# Side-chain choices for a nanobody against Weeksellaceae LolA

The site on LolA, an outer membrane lipoprotein carrier protein from Weeksellaceae, posed a problem of mixed chemistry. Its strands and loops placed valines and phenylalanines among lysines, acidic residues and asparagines, so a binder had to cover nonpolar surface while leaving polar groups with partners or access to water.

Target sequence: MKNIFKKLSVGILVVATTASFSAQKIDAKAKNILDAVATNYKSKNNVYFKFVYGTGTGKKVTKTEPGIFYSAKDKYKLKIMGIEQIYDGSKIYNISAEDQEITVAKPTGSEQMFSPLNYIEEYKKGYNVKYIGKLNVNGVNSDYIKLTPTTNNGIKEVNIFINDAKKKLVKIEQFSKDNSVSVIAISDYRENQKLSNTMFNFDKDQYKNYFVTEL

Starting nanobody (VHH) sequence: QVQLVESGGGLVQPGGSLRLSCAASGFTFSDYFMNWVRQPPGKGLEWVSAINLSGSDTYYADSVEGRFTIIRDNDKKMVYLQMTSLKTEDTAVYYCARVDIVEVTNGPSGLDPEGQGTQVTVSS

Here is the predicted structure of the unmutated complex.
Amino acid sequence: MKNIFKKLSVGILVVATTASFSAQKIDAKAKNILDAVATNYKSKNNVYFKFVYGTGTGKKVTKTEPGIFYSAKDKYKLKIMGIEQIYDGSKIYNISAEDQEITVAKPTGSEQMFSPLNYIEEYKKGYNVKYIGKLNVNGVNSDYIKLTPTTNNGIKEVNIFINDAKKKLVKIEQFSKDNSVSVIAISDYRENQKLSNTMFNFDKDQYKNYFVTEL
Amino acid sequence: QVQLVESGGGLVQPGGSLRLSCAASGFTFSDYFMNWVRQPPGKGLEWVSAINLSGSDTYYADSVEGRFTIIRDNDKKMVYLQMTSLKTEDTAVYYCARVDIVEVTNGPSGLDPEGQGTQVTVSS
């Protein structure tokens, strides 16, 4: 289905903005691990993730798509499923090659920034956070952290797997109440690469025939 | 279909070196993490090393870290294990294994051998 990007956005980020002030239960060990990962990634001049996005039902992934994510400072570029999202520090450009459409928006408190790293920061609001233990995941000795919502947002639980020794994300598994599952698995990582000065710029000349909508 | 063919094993003295090879076919090699696992005599499988898609990150069991190096060549669809400072405890059949990184986690995964393995024997 060509709507995987929409399902990913809805299943991971869009609904979580309706946080309640219900008490969160956050294990100190899990918090320390997640904060260390965030600090590690923020300390780099830039980061690059190659990942596989998997979707399915129950515990079975039946469809996969490769994705690429670059970030430097607050700017980012995401490419998955024929969709490219660019944040140039000011505006978010959503570029659909299939529809030949571009949506331009300002980042606001209601606008979800899609990123493989969002769960590293988003646990702070709307989730109970539990440290489960250690587990070898995809050949990597990992810390297993579980998020469960404090609100009825359509998510059943989120599993986060972290290589604590290297302070790096390994995998995220999201289980939804509708029995769907989505997985983001990091397949390659680079840091501090040589990037062009225009890496995060929207170049309208590449998209002359696209329909542009400002939101 | 999927084939993983291990080679390069043999008899070596303690302190010696050996390089294992794993030739892959029947799947998109560059889409998989690759592992080395081993089976010592009379024991179950134990994980040895892993390497990500590009080779930029490598992982080792404590017992081999500093002595073994995992390497991949995506153009040749090969995984290698460079072993140095070999000990009698390293005696085992060595297998490579591929990892489906999006599989939902139910416990340790991606460690099942798919080839026949290669015997490494470390003795004087």

All structures and binding effects described here were predicted by a model, and none was measured experimentally. Residues are numbered sequentially along each chain, without an antibody numbering scheme. Each candidate carried one binder mutation and was compared with the running best from which it was made.

## The third binding loop and the target's strands

Mutating asparagine 106 to tyrosine improved predicted binding. The asparagine had only grazed target Lys59, whereas the tyrosine lay against target Leu135, Phe161 and Glu173 and hydrogen-bonded to the glutamate. A ring tipped with a hydroxyl probably suited this partly oily, partly charged patch.

Nearby contacts shifted too. Binder Val102 reached target Val61, binder Val104 met target Glu173, and binder Gly107 formed a backbone-to-backbone hydrogen bond with target Asn136. Binder Thr105 gave up contacts with target Phe161, Lys171 and Glu173. This candidate became the running best.

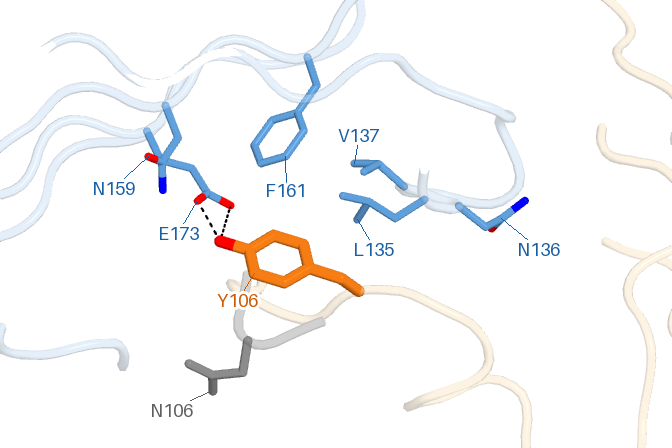
Asparagine 106 (gray) to tyrosine (orange) near target Leu135, Phe161 and Glu173 (blue), with the old binder laid onto the new pose. Only one of the repeated predictions is pictured each time, with dashes for its possible hydrogen bonds; some don't hold up in repeat predictions, and the text doesn't count them.

## The second loop's surroundings and the third loop's far end

Changing leucine 53 to arginine was predicted to be very damaging. The leucine had rested against target Ser187, and the model could not place the mutant reliably, leaving the cause unclear.

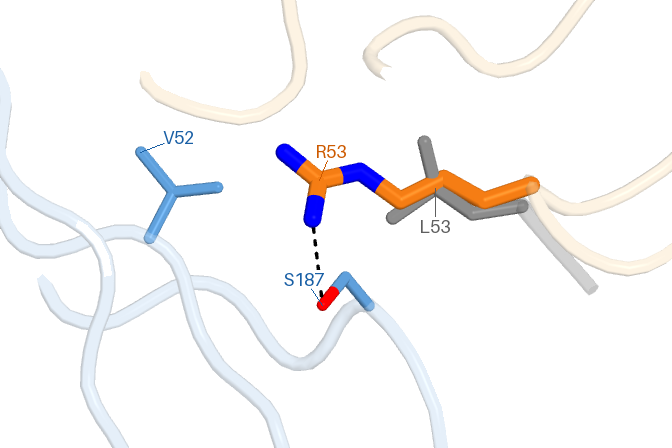
Leucine 53 to arginine, beside target Val52 and Ser187.

The mutation of glycine 110 to proline reduced predicted binding. The glycine had no lasting contact with the target, and the mutant had no dependable pose. Contacts did not explain the loss, although proline may have restricted the loop's backbone.

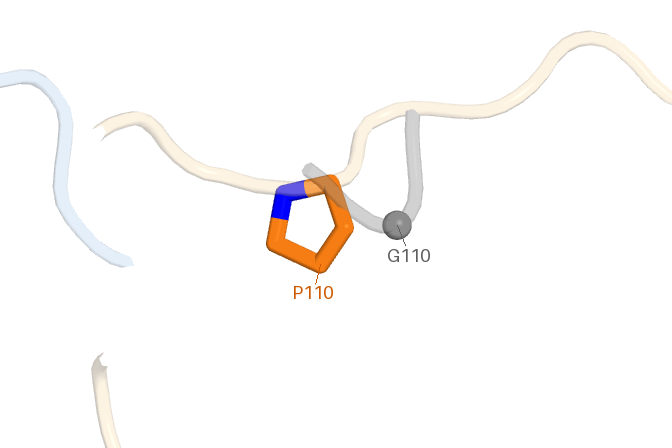
Glycine 110 to proline, with no target residue near enough to draw.

Converting tyrosine 59 to histidine was expected to give a weaker binder. The tyrosine had leaned on target Val140 and Lys166, while the mutant's position was uncertain. A smaller, more polar ring may have covered those side chains less well.

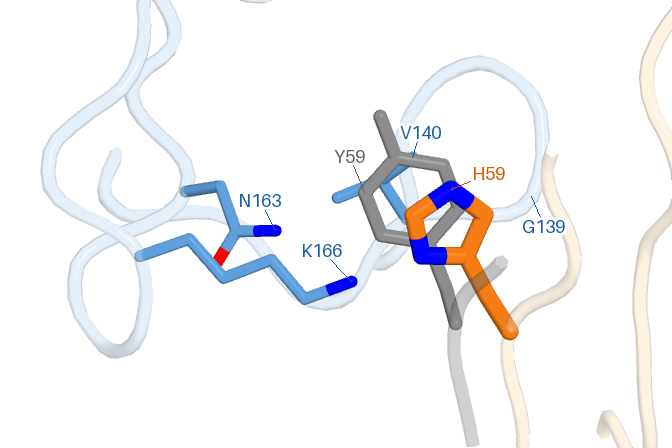
Tyrosine 59 to histidine, near target Val140 and Lys166.

Mutating aspartate 57 to tyrosine was predicted to destabilize the complex severely. The aspartate had formed a salt bridge with target Lys168, which a bulky neutral ring could not reproduce, and no convincing arrangement emerged. The running best still carried only the Tyr106 mutation.

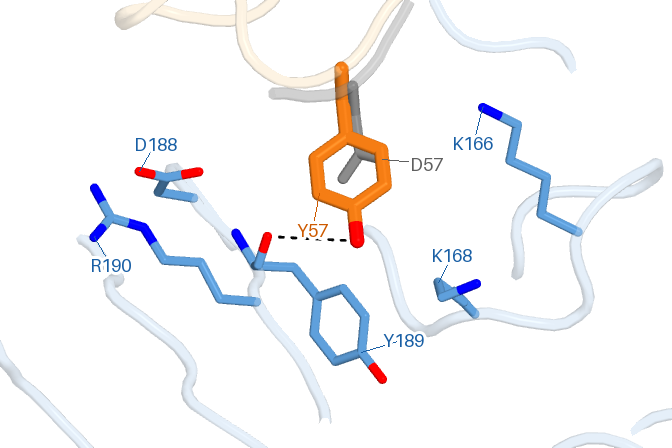
Aspartate 57 to tyrosine, near target Lys166, Lys168 and Asp188.

## The third loop against the nonpolar patches

Changing tyrosine 106 to glutamate made the nanobody less likely to bind, by the model. Its contacts with target Leu135, Phe161 and Glu173 gave way to a faint touch on target Lys59. Binder Thr105 returned to the vacated patch, but binder Asn52, Tyr59 and Val104 lost contacts with target Asp188, Lys166 and Glu173, respectively. Like the original asparagine, glutamate lacked a ring to cover the patch, and target Glu173 may also have repelled it.

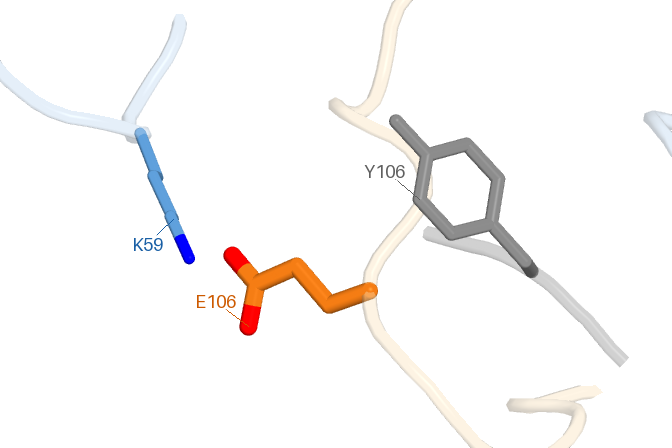
Tyrosine 106 to glutamate near target Lys59, with the old binder laid onto the new pose.

The mutation of valine 102 to aspartate sharply reduced predicted binding. The valine had nestled among target Val52, Val61 and Val183. The mutant could not be positioned with confidence, plausibly because a carboxylate among three valines would lose its water without gaining a polar partner. Neither third-loop mutation was kept.

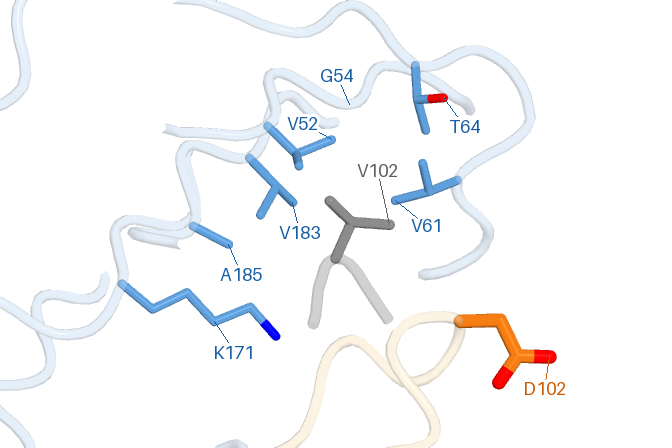
Valine 102 to aspartate among target Val52, Val61 and Val183, with the variant laid onto the earlier pose.

## The first and second loops near target Ser187 and Lys168

Converting phenylalanine 33 to threonine was expected to produce a much weaker binder. The ring had pressed against target Ser187, and the short threonine probably could not fill that space. The model found no trustworthy placement for it.

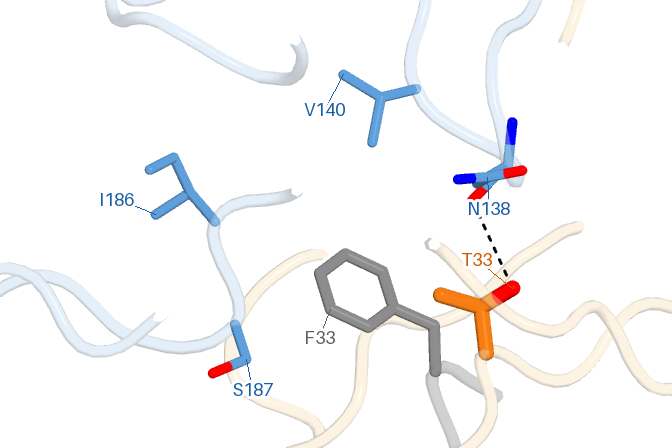
Phenylalanine 33 to threonine, near target Asn138, Val140 and Ser187.

Lengthening aspartate 57 to glutamate was predicted to be highly damaging. The charge that had paired with target Lys168 remained, yet no reliable complex resulted. This suggested that reach and geometry mattered here and that negative charge alone was insufficient. The running best stayed as it was.

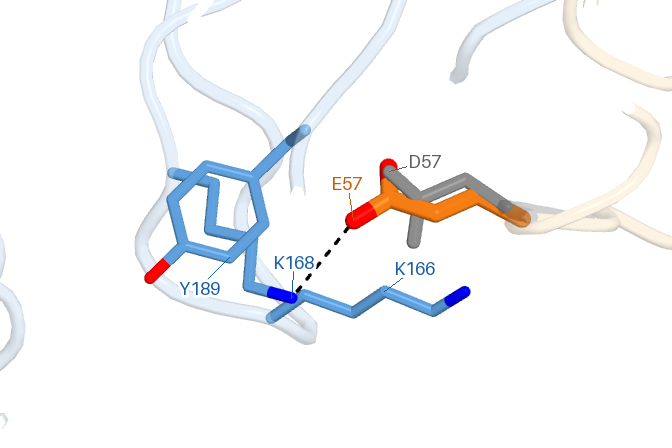
Aspartate 57 to glutamate, beside target Lys166, Lys168 and Tyr189.

## The neighbors of binder Tyr106

Mutating threonine 105 to lysine was predicted to be advantageous. With binder Tyr106 present, neither residue held a steady contact with the target, so the contacts offered no explanation. Lys105 joined Tyr106 in the running best.

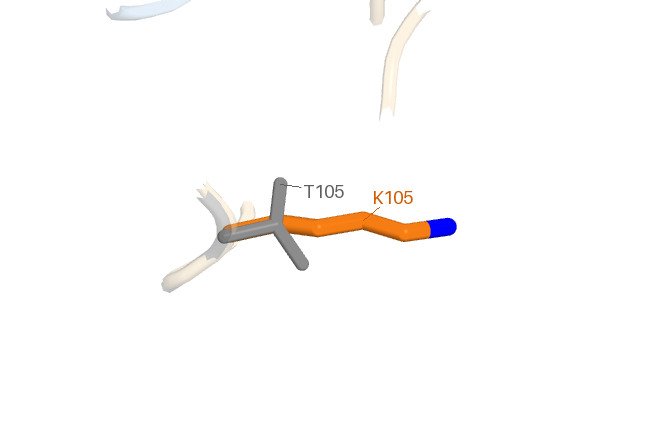
Threonine 105 to lysine, with no target residue near enough to draw.

Changing glycine 107 to alanine reduced predicted binding. The backbone hydrogen bond with target Asn136 disappeared, as did hydrogen bonds from binder Asn52 to target Asp188 and from binder Ser56 to the backbone of target Tyr189. Even a methyl group may have prevented the close approach or backbone shape that glycine allowed. Glycine was retained.

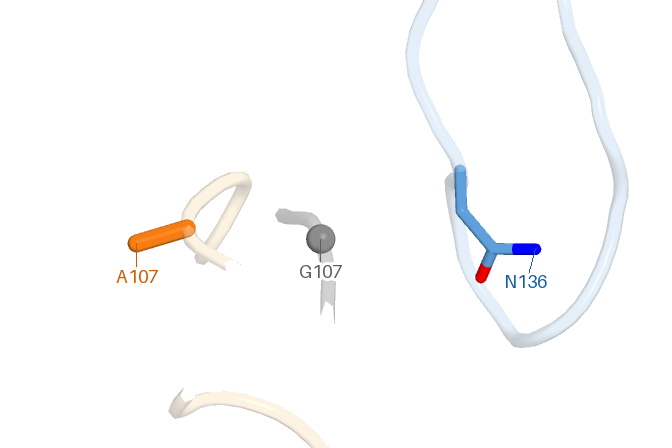
Glycine 107 to alanine, beside target Asn136.

## Polar partners of the second and third loops

The mutation of aspartate 57 to lysine made binding far less likely, by the model. It put a positive charge where aspartate had paired with target Lys168, and the pose became uncertain. Repulsion may have contributed, but tyrosine, glutamate and lysine together pointed to a need for a short acid.

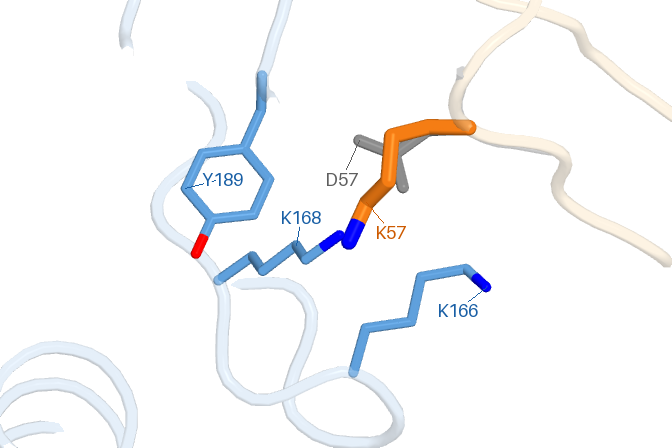
Aspartate 57 to lysine near target Lys166 and Lys168, with the variant laid onto the earlier pose.

Enlarging valine 99 to leucine was predicted to destabilize the complex greatly. The valine had sat against target Asn138, and the mutant had no well-defined placement. Since both residues were nonpolar, the extra length or different branching was the likelier cause.

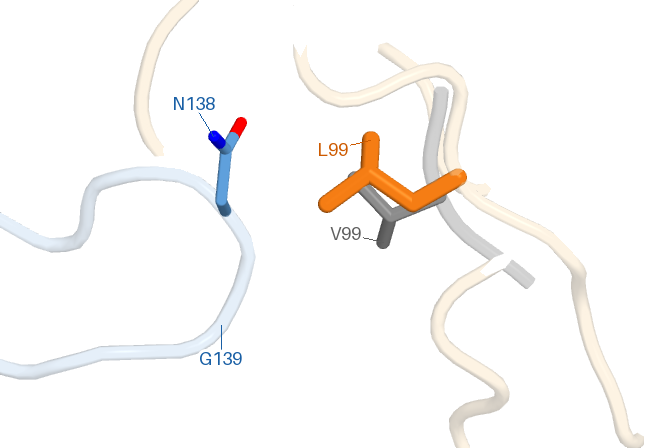
Valine 99 to leucine, beside target Asn138 and Gly139.

Mutating leucine 53 to arginine, now alongside binder Lys105, improved predicted binding. Arginine lay against target Ser187 as leucine had, and binder Ser56 lost its hydrogen bond to the backbone of target Tyr189. These contacts did not account for the gain. The earlier, much poorer arginine candidate differed only at position 105, suggesting either dependence on that residue or variability in the prediction. Arg53 was carried forward in the running best.

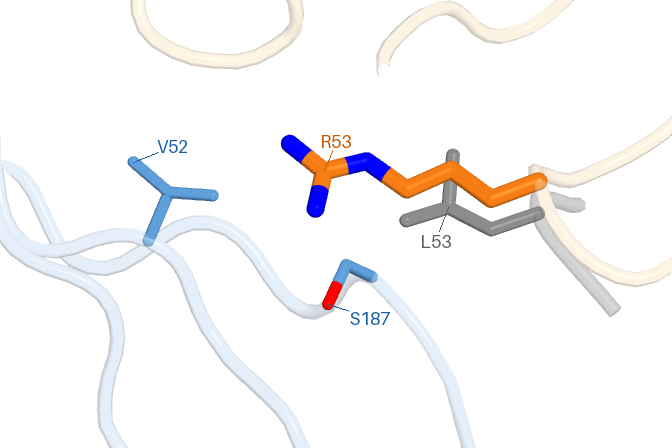
Leucine 53 to arginine, with target Val52 and Ser187.

Converting glycine 107 to leucine was expected to yield a far weaker binder. Glycine's backbone had bonded to that of target Asn136, whereas the mutant could not be placed reliably. As with alanine, the position appeared to have little tolerance for a side chain.

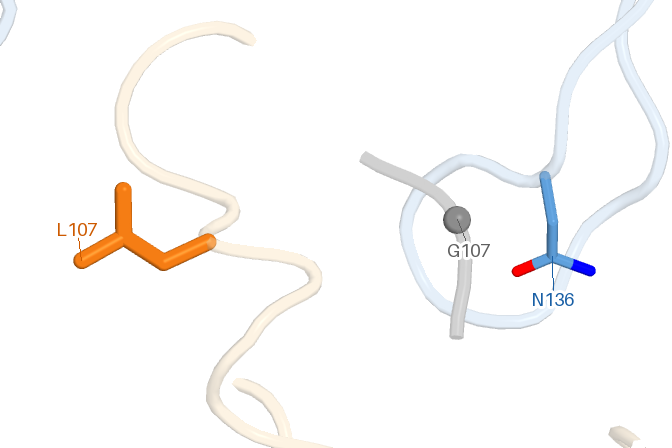
Glycine 107 to leucine beside target Asn136, with the variant laid onto the earlier pose.

## Nonpolar side chains of the first and third loops

Changing valine 104 to leucine left predicted binding essentially unchanged. Leucine kept the contacts with target Lys59 and Glu173 and also reached target Val61, Phe175 and Val181. There seemed to be room for it, but the added contact brought no clear benefit, and the running best kept valine.

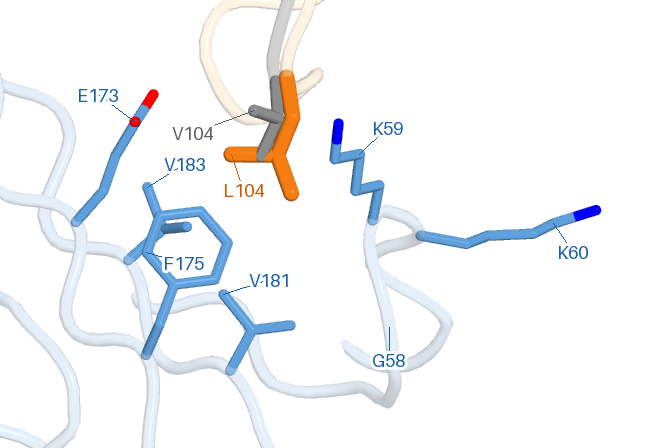
Valine 104 to leucine, near target Lys59, Glu173, Phe175 and Val181.

The mutation of phenylalanine 33 to leucine greatly reduced predicted binding. In the running best, the ring touched both target Asn138 and Ser187. The leucine candidate had no dependable pose, suggesting that nonpolar character could not replace the ring's size and flat shape.

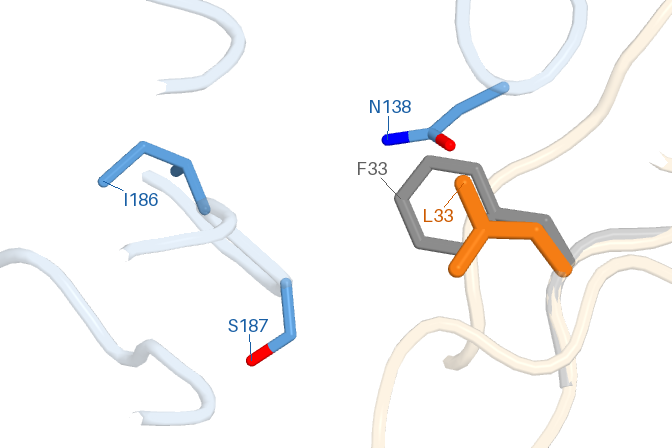
Phenylalanine 33 to leucine near target Asn138 and Ser187, with the variant laid onto the earlier pose.

Mutating phenylalanine 33 to threonine, this time with binder Arg53 and Lys105 present, was again predicted to be very damaging. It removed the ring that had spanned target Asn138 and Ser187, and the model could not settle on a complex. The preference for phenylalanine thus held in both backgrounds.

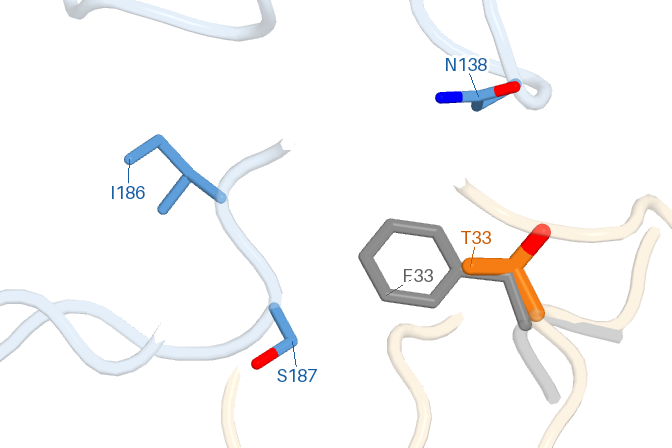
Phenylalanine 33 to threonine, beside target Asn138, Ile186 and Ser187.

## The whole interface

The best design combined asparagine 106 to tyrosine, threonine 105 to lysine and leucine 53 to arginine. It was expected to be a much stronger binder than the starting nanobody, although confidence in its modelled interface was only moderate.

Final sequence: QVQLVESGGGLVQPGGSLRLSCAASGFTFSDYFMNWVRQPPGKGLEWVSAINRSGSDTYYADSVEGRFTIIRDNDKKMVYLQMTSLKTEDTAVYYCARVDIVEVKYGPSGLDPEGQGTQVTVSS

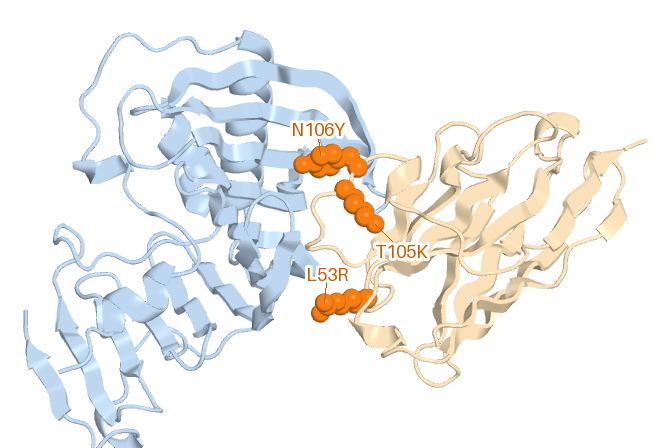
The final complex, with the target pale blue, the binder pale orange and the side chains that differ from the start as orange spheres.

Against this target, the predictions favored a binder with tyrosine at 106 over target Leu135, Phe161 and Glu173, valine at 102 in the target's valine cluster, and phenylalanine at 33 against target Asn138 and Ser187. They also favored a compact valine at 99, tyrosine at 59, and glycine at 107 for backbone pairing with target Asn136. Binder position 57 called for the short acid aspartate, whose partner was target Lys168 earlier and Lys166 in the final complex. Binder Ile101 and Glu103 supplied backbone hydrogen bonds but were never varied.

The model tolerated either valine or leucine at binder position 104. It favored Lys105, and Arg53 only with Lys105 present, for reasons the contacts did not reveal. The predictions argued against acids at binder positions 102 and 106, smaller side chains at 33 and 59, added bulk at 57, 99 and 107, and proline at 110.